# Designing a minibinder against an archaeal DUF3194 protein

An exposed β-strand edge poses a double chemical problem. Its backbone needs hydrogen-bond partners, while the side chains of any partner strand must suit the surrounding surface. In the DUF3194 domain-containing protein from a Candidatus Verstraetearchaeota archaeon, that surface mixes hydrophobic patches with many acidic residues.

Target sequence: MNFLTEIKYIGLPKLTEDQIAGVCQVGELAARKVILSRIPKRAILDLNITVEAVVEESLIFTVDVDVTLSPFYKVDVDSIVEEAVDEAFKAIEERLRELSCNAGEEA

Starting minibinder, 65 residues: NELRIRVRARKSGSMEVPLAEPLLKGKQLVVTVTFQYTKHIDDKGEETESASDTIPREIRPAPNQ

Structure prediction before any mutation:
């Protein structure tokens, strides 16, 4: 089931700069949660998570997750990082859907 | 003699959300949320760590239309 991949963004309200930042923040936190729930902090040597929104004619989100682990910790880190990116986009889509729905309520 | 093999993984993705109306004319708003965590281990084996969160914001000219 991939219901979330069919999200429709019809009638998005005028998003403020703060709302866009909030969407990016939920994306970053979702990715962070995946990494920290799967990999103990002691095994992480470097972690960089970036969520960028570029706003012009459309809204483009970019998620980048970069992890460096201790060589002594054995885990499928590629799979974990892929999951982190996927969960970031799911959180972004969820927040955008909420903003779209809430905009219709303030009549 | 000493082989130091860090295990690194990096993934990037992007998503485009169409807007009914452009939010900015001739300009782009760029919002970036970054989390960075780095661990340092000294010669005595003591761990120190640094973490930062940043949310830089920039308005720049749009590329060619």
């Amino acid at each position: 089931m991939n219901f979330l991949t069919e999200i429709k963004y019809i009638g998005l309200p005028k998003l403020t700069e703060d709302q866009i930042a909030g969407v990016c923040q939920v994306g970053e936190l979702a990715a962070r949660k995946v990494i920290l729930s799967r990999i103990p902090k002691r095994a992480i040597l470097d972690l960089n998570i970036t969520v960028e929104a570029v706003v012009e004619e459309s809204l483009i989100f970019t998620v980048d997750v970069d992890v460096t682990l201790s060589p002594f910790y054995k885990v499928d880190v590629d799979s974990i990082v892929e999951e982190a990116v996927d969960e970031a986009f799911k959180a972004i889509e969820e927040r955008l859907r909420e903003l779209s729905c809430n905009a219709g309520e303030e009549a | 003699n000493e082989l130091r093999i860090r295990v690194r993984a990096r993934k990037s993705g992007s998503m485009e959300v169409p807007l009914a109306e452009p939010l900015l004319k001739g300009k782009q708003l760029v919002v970036t949320v970054t989390f960075q965590y780095t661990k340092h281990i000294d010669d005595k084996g003591e761990e120190t760590e640094s973490a930062s969160d940043t949310i830089p914001r920039e308005i720049r000219p749009a590329p060619n239309q």

The binder's first strand paired with the target between Leu59 and Leu69, and its second strand between Leu45 and Val55. All structures and changes in binding described here came from a computer model's assessment of predicted interfaces, and none was measured. Each trial made several binder substitutions in the running best and was compared with it, so individual explanations are inferences.

## Trial 1: Val17Ile + Leu23Tyr + Lys39Arg

These substitutions were expected to help binding and were carried forward. Binder Ile17, in the first strand, kept target Leu12 and Phe61 while exchanging side-chain contacts with Tyr9 and Leu59 for Leu96. In the following loop, Tyr23 added a hydrogen bond to the target's Glu17 backbone, which leucine's side chain cannot make. Arg39 reproduced the lysine's contacts. The extra bond and altered hydrophobic packing may both have contributed.

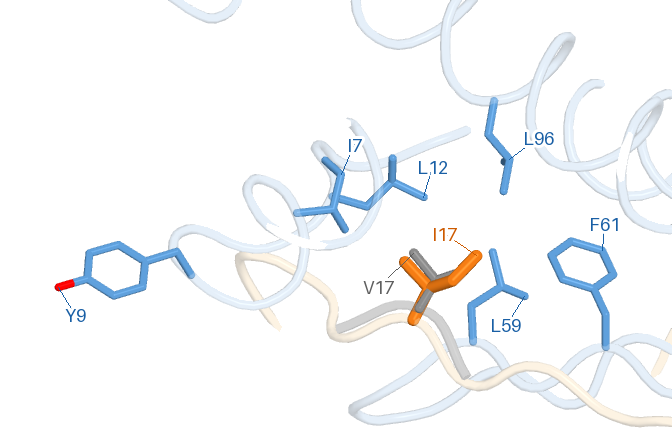
Val17Ile near target Leu12, Phe61 and Leu96, with the old side chain gray, the new one orange and target residues blue. In every panel, a dashed line is a polar contact in that particular model; some don't hold up in repeat predictions, and the text doesn't count them.

## Trial 2: Tyr37Val + Arg39Glu + Ala62Pro

This combination was expected to hurt binding badly. In the binder's second strand, Val37 touched target Leu47 but lost the tyrosine's reach to Lys41 and Ile44. Glu39 lost the arginine's packing and hydrogen bond with target Arg42. Those losses probably outweighed Pro62's closer contact with target Glu56.

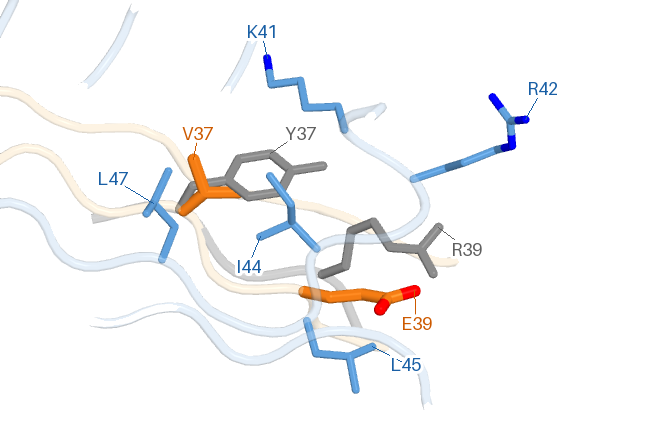
Tyr37Val and Arg39Glu beside target Lys41, Arg42, Ile44, Leu45 and Leu47.

## Trial 3: Arg8Gln + Ser12Thr + Leu19Arg

Here the changes were expected to hurt. Binder Gln8 reduced a salt bridge with target Asp66 to a hydrogen bond, although Thr12 gained a bond to Asp64. Loop residue Leu19 had rested against target Leu12, Glu57 and Ser58. Arginine lost that packing and a backbone bond, suggesting a poor home for charge.

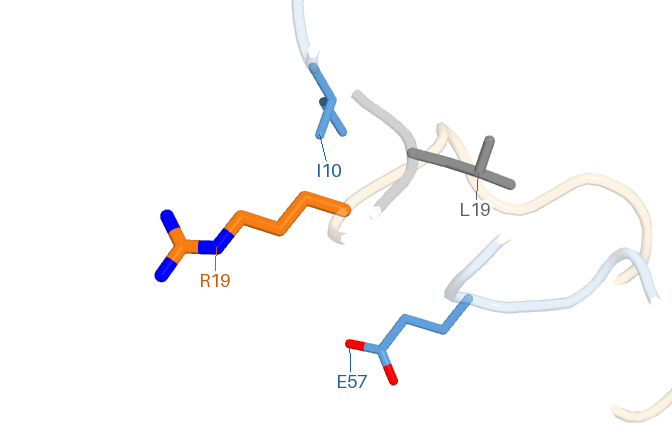
Leu19Arg near target Ile10 and Glu57, with the old binder overlaid on the new pose.

## Trial 4: Val7Met + Ala9Ile + Ser12Tyr + Thr38Asn

Together, these four were expected to hurt. Binder Met7 lost contact with target Val77, and Ile9 with Asp78, so larger side chains bought no extra packing against that helix. Tyr12 reached target Thr62, but Asn38 gave up the threonine's hydrogen bond to Asp46.

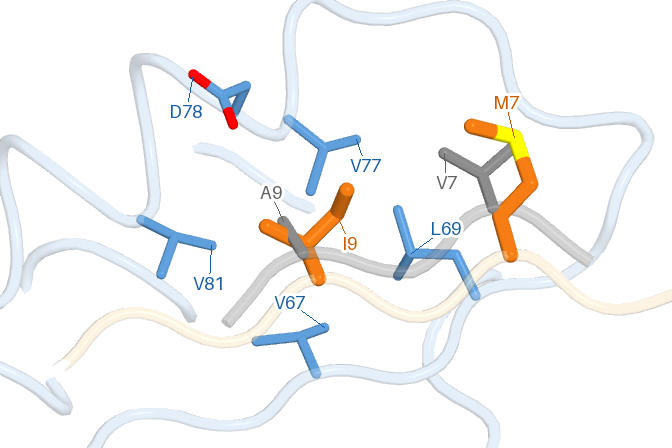
Ala9Ile and Val7Met near target Val67, Leu69, Val77, Asp78 and Val81.

## Trial 5: Gly13Tyr + Ser14Val + Tyr37Asp

The set was expected to hurt. Binder Tyr13 gained packing on target Val85 and Phe89, and Val14 on Thr62. Asp37, however, retained only its backbone bond to target Leu47. A short carboxylate probably could not replace a ring lying against target Lys41 and Ile44.

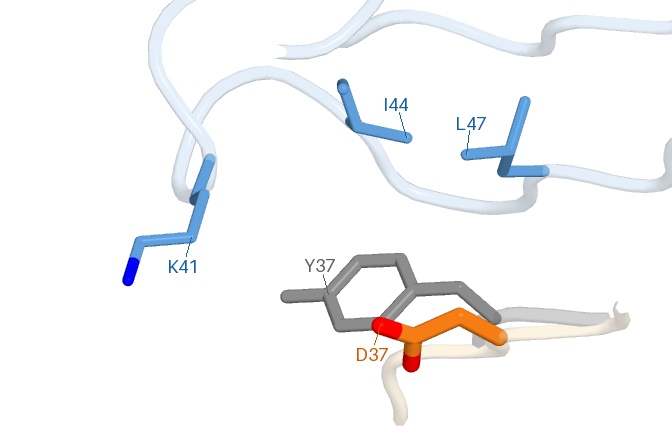
Tyr37Asp beside target Lys41, Ile44 and Leu47.

## Trial 6: Met15Phe + Ile17Leu + Val31Thr

Although chemically modest, these exchanges were expected to hurt. Binder Phe15 traded target Leu4 and Ile92 for Phe61, while Leu17 moved from Phe61 and Leu96 toward Leu4 and Ile7. In the second strand, Thr31 lost target Ile20, plausibly because a hydroxyl suited that hydrophobic spot less than a methyl group.

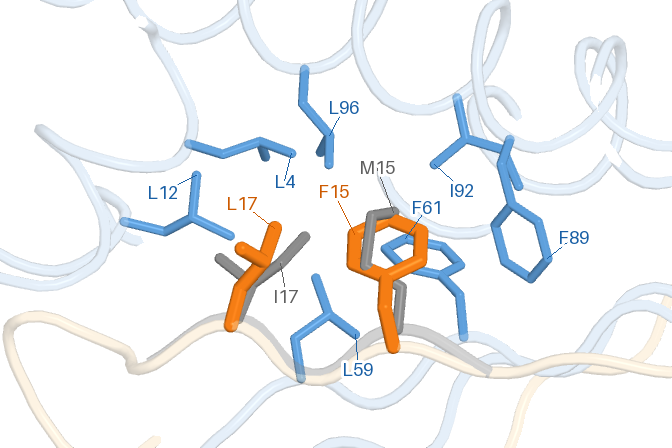
Ile17Leu and Met15Phe among target Leu4, Leu12, Phe61, Phe89, Ile92 and Leu96.

## Trial 7: Glu16Asp + Leu19Glu + Leu29Ile + Phe35Trp

These substitutions were expected to hurt, and the pose shifted. The shorter binder Asp16 lost its hydrogen bond to target Ser58 and its packing on Ile60. Glu19 made no stable contact, again suggesting that charge was unwelcome there. Ile29 exchanged target Glu17 for Ile20, and the bulkier Trp35 lost packing on Ile49.

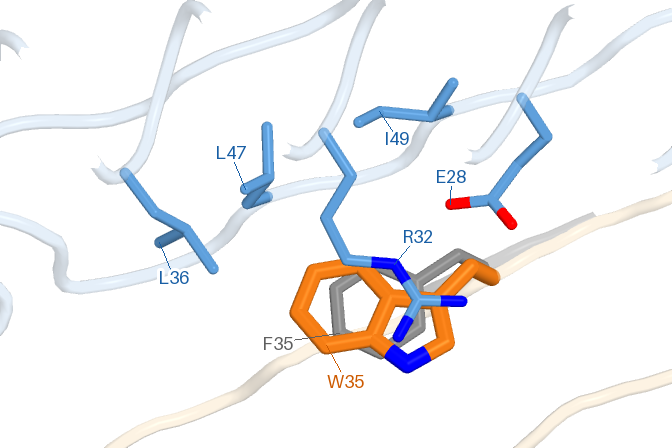
Phe35Trp near target Glu28, Arg32, Leu47 and Ile49.

## Trial 8: Val7Glu + Lys11Gln + Glu16Gln + Phe35Ile

This group was also expected to hurt. Binder Gln16 preserved the old contacts and Gln11 added target Glu82. The likelier costs were hydrophobic, since Glu7 lost target Val77 and Ile35 no longer packed against Leu47 or Ile49.

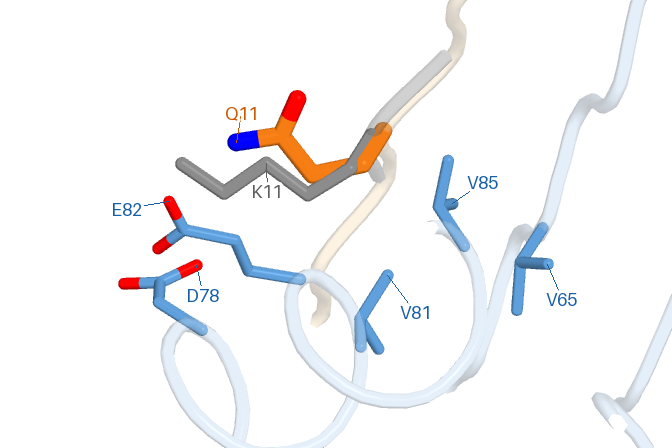
Lys11Gln near target Val65, Asp78, Val81, Glu82 and Val85.

## Trial 9: Ala9Glu + Val33Tyr + Phe35Leu

The three together were expected to hurt severely. Binder Glu9 placed a negative charge beside target Asp78, a likely source of repulsion. Tyr33 found no partners beyond the valine's, namely target Cys24, Gln25 and Glu28, while Leu35 fell short of Leu47.

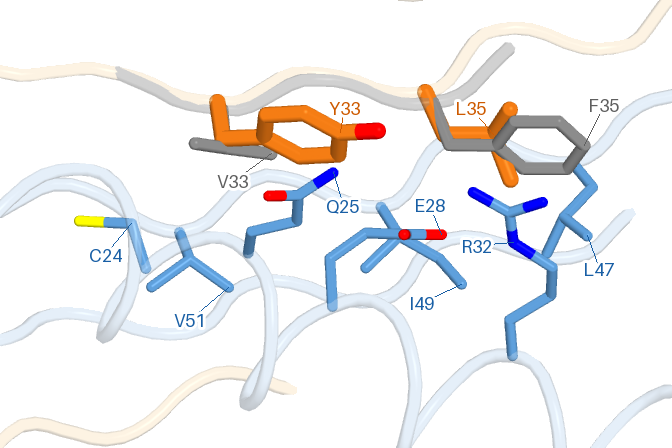
Val33Tyr and Phe35Leu near target Cys24, Gln25, Glu28, Arg32, Leu47 and Ile49.

## Trial 10: Ile5Gly + Ser12Ile + Gln28Glu + Asp53Leu

This combination was expected to help and became the running best. Binder Ile12 lay against target Asp64, as serine had, and Gly5 remained peripheral. Leu53, in the third strand, removed a repulsion with target Glu28 but also a salt bridge with Arg32. Binder Glu28 lost a hydrogen bond to target Glu56 and put like charges together. The contacts did not readily explain the gain.

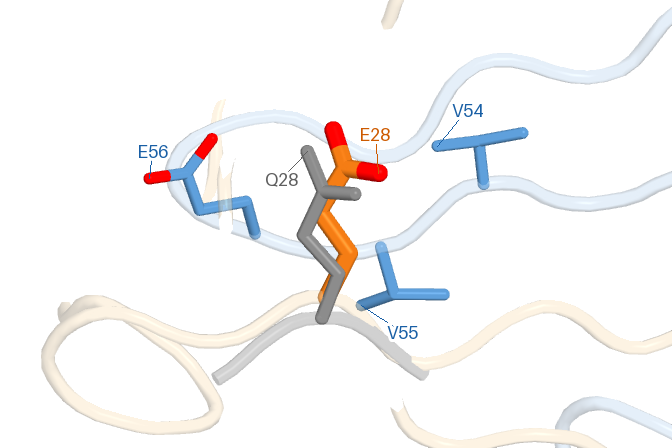
Gln28Glu beside target Val54, Val55 and Glu56.

## Trial 11: Ala9Glu + Ile17Leu + Pro18Lys + Arg39Gly

These changes were expected to hurt greatly, and the model could not place the binder reliably. The replaced residues had touched target Asp78 (Ala9), Phe61 (Ile17), Ile7 and Lys8 (Pro18), and Arg42 and Leu45 (Arg39). Disturbing both strands may have been too much, but the new contacts could not be assessed.

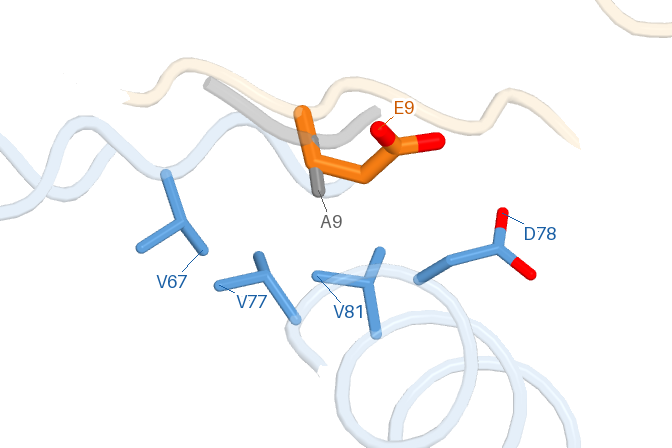
Ala9Glu near target Val67, Val77, Asp78 and Val81.

## Trial 12: Leu3Glu + Ala9Val + Tyr23Gln + Glu28Gln

This set was expected to make little difference, and the running best stood. Binder position 3 stayed off the interface, and Val9 kept the alanine's contacts. Gln23 hydrogen-bonded to the target backbone at Leu15 instead of Glu17, suggesting that either polar side chain could serve. Gln28 restored its bond to target Glu56 without a net gain for the set.

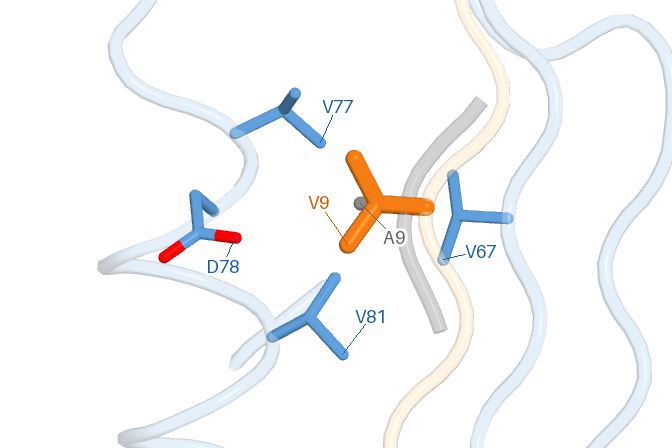
Ala9Val near target Val67, Val77, Asp78 and Val81.

## Trial 13: Leu29Tyr + Thr34Asn + Arg57Tyr

Despite adding hydrogen bonds, these substitutions were expected to hurt. Binder Tyr29 bonded to the target's Glu17 backbone, and Asn34 to Asn48, Ile49 and Thr50. Tyr57, in the fourth strand, gave up salt bridges to target Glu17 and Asp18. Binder Pro18 and Ala20 also lost backbone bonds to target Leu12, which may have mattered more.

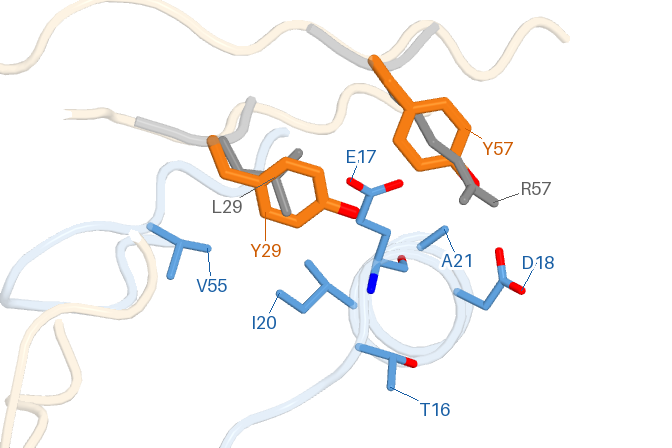
Leu29Tyr and Arg57Tyr near target Glu17, Asp18, Ile20 and Val55.

## Trial 14: Arg4Glu + Tyr37Phe + Arg57Lys

These were expected neither to help nor to hurt appreciably and were not kept. Binder Phe37 packed against target Lys41 and Ile44, suggesting that the ring mattered more than the hydroxyl. Lys57 retained the salt bridge to target Asp18 but not Glu17, and Glu4 only grazed Pro71.

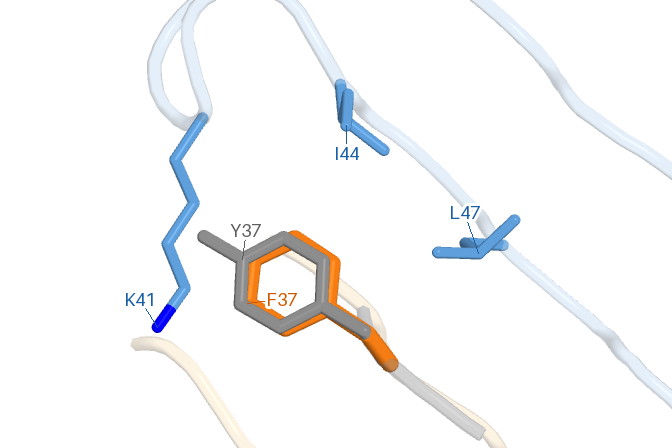
Tyr37Phe beside target Lys41, Ile44 and Leu47.

## Trial 15: Ala9Val + Val33Leu + Phe35Val

The combination was expected to hurt. Binder Val9 and Leu33 kept their predecessors' partners, but Val35 lost target Arg32 and Leu47. With valine already tolerated at position 9 in trial 12, the missing phenyl ring was the likeliest cause.

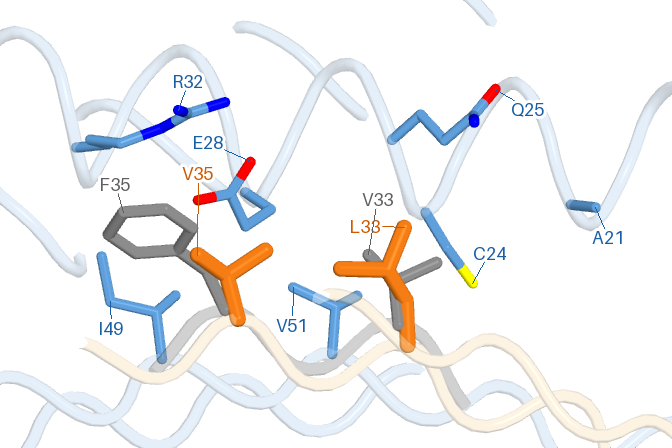
Val33Leu and Phe35Val near target Cys24, Gln25, Glu28, Arg32 and Ile49.

## Trial 16: Ala9Lys + Leu19Phe + Leu29Val

These changes were expected to hurt. Binder Lys9 formed a salt bridge with target Asp78 but lost Val81. Phe19 added target Val55 and Leu59, and Val29 kept the leucine's partners. Nearby, binder Tyr23 lost its bond to the target's Glu17 backbone, perhaps through loop rearrangement, but the contacts gave no clear explanation.

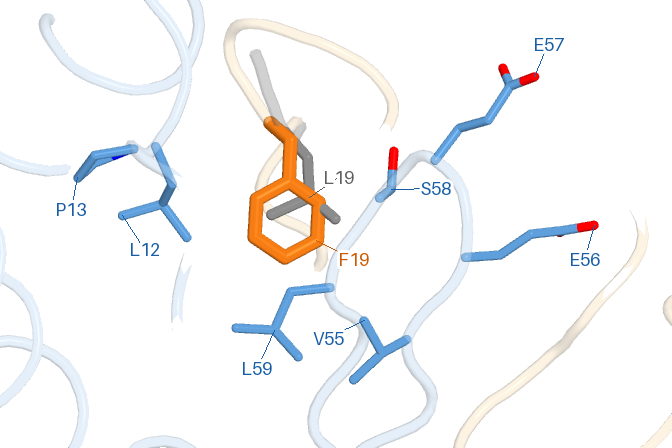
Leu19Phe among target Leu12, Val55, Glu57, Ser58 and Leu59.

## Trial 17: Tyr23Glu + Thr32Ile + Val33Ile + Leu53Phe

This set was expected to hurt substantially. Binder Glu23 gained a salt bridge to target Lys14 but lost packing on Val55 and hydrogen bonds to the Glu17 and Glu56 backbones. Loosening of this loop was the probable cost. Ile32 added target Glu52, Ile33 kept the valine's partners, and Phe53 made no lasting contact.

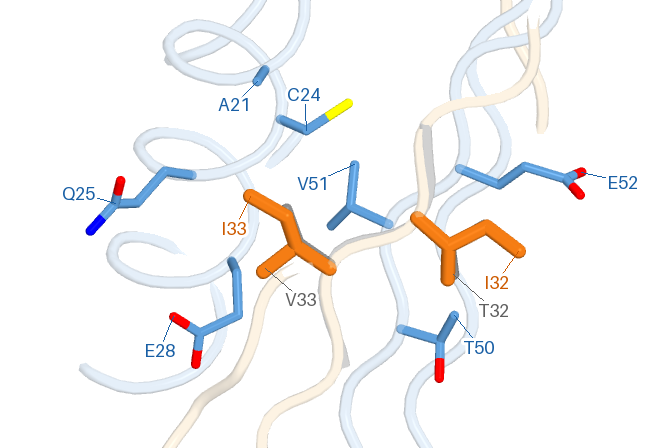
Val33Ile and Thr32Ile near target Cys24, Gln25, Glu28, Val51 and Glu52.

## Trial 18: Gly13Ser + Pro22Ala + Thr38Ser + Arg57Thr

These substitutions were expected to leave binding about the same and were not kept. Binder Ser13 gained target Phe89, and Ala22 still touched Glu57. Ser38 lost its bond to target Asp46, and Thr57 both salt bridges. Those polar contacts were apparently dispensable, or were offset by gains such as binder Lys11's new salt bridge with target Glu82.

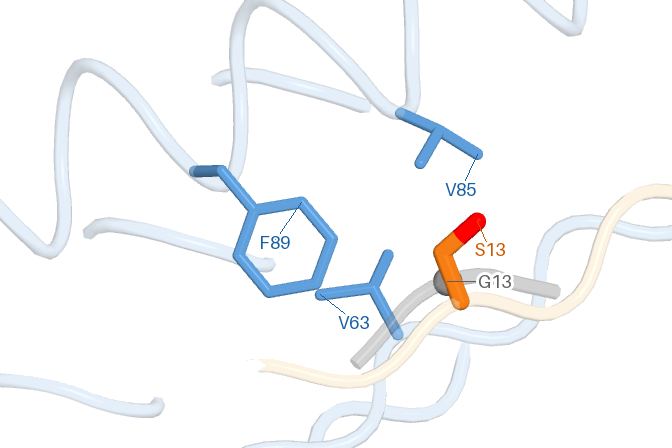
Gly13Ser near target Val63, Val85 and Phe89.

## The resulting design

The best design came from trial 10 and carried Ile5Gly + Ser12Ile + Val17Ile + Leu23Tyr + Gln28Glu + Lys39Arg + Asp53Leu. Its interface was confidently modelled, and it was predicted to bind far better than the starting design.

Final sequence: NELRGRVRARKIGSMEIPLAEPYLKGKELVVTVTFQYTRHIDDKGEETESASLTIPREIRPAPNQ

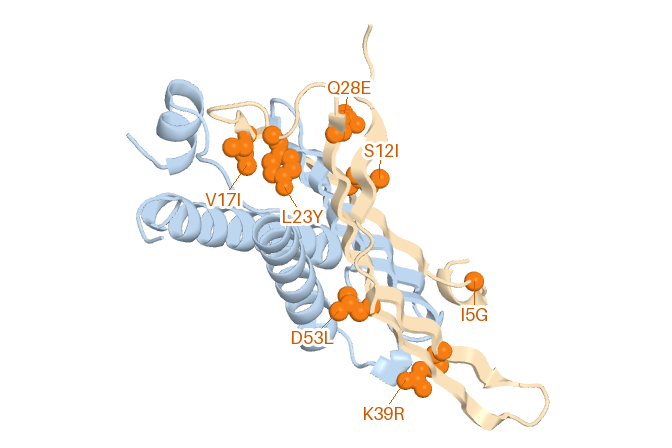
The final complex, with the target pale blue, the binder pale orange and side chains differing from the start as orange spheres.

## What the target wants from a binder

The predictions favored two binder strands paired with the target's backbone and supported by well-fitted side chains, although no substitution was tested alone.

Along the first strand, they favored small, uncharged alanine or valine at binder position 9, facing target Val77, Asp78 and Val81. Met15 and Ile17 suited the hydrophobic patch around target Phe61 and Phe89, while Arg8 and Arg10 complemented Asp64 and Asp66. The loop did best with Leu19 and with an uncharged hydrogen-bonding residue at 23, either tyrosine or glutamine.

Along the second strand, the predictions favored binder Leu29, Val31 and Val33 against the target's helix, and Phe35 reaching target Arg32 and Leu47. Every set that replaced Phe35 fared worse. Binder position 37 suited an aromatic ring, and 39 a long basic side chain able to bond to the target backbone.

The changes to avoid were glutamate at binder positions 9, 23 or 39, charge at 19, and loss of the rings at 35 and 37. Extra bulk or a new salt bridge did not reliably improve predicted binding when existing packing or backbone bonds were lost.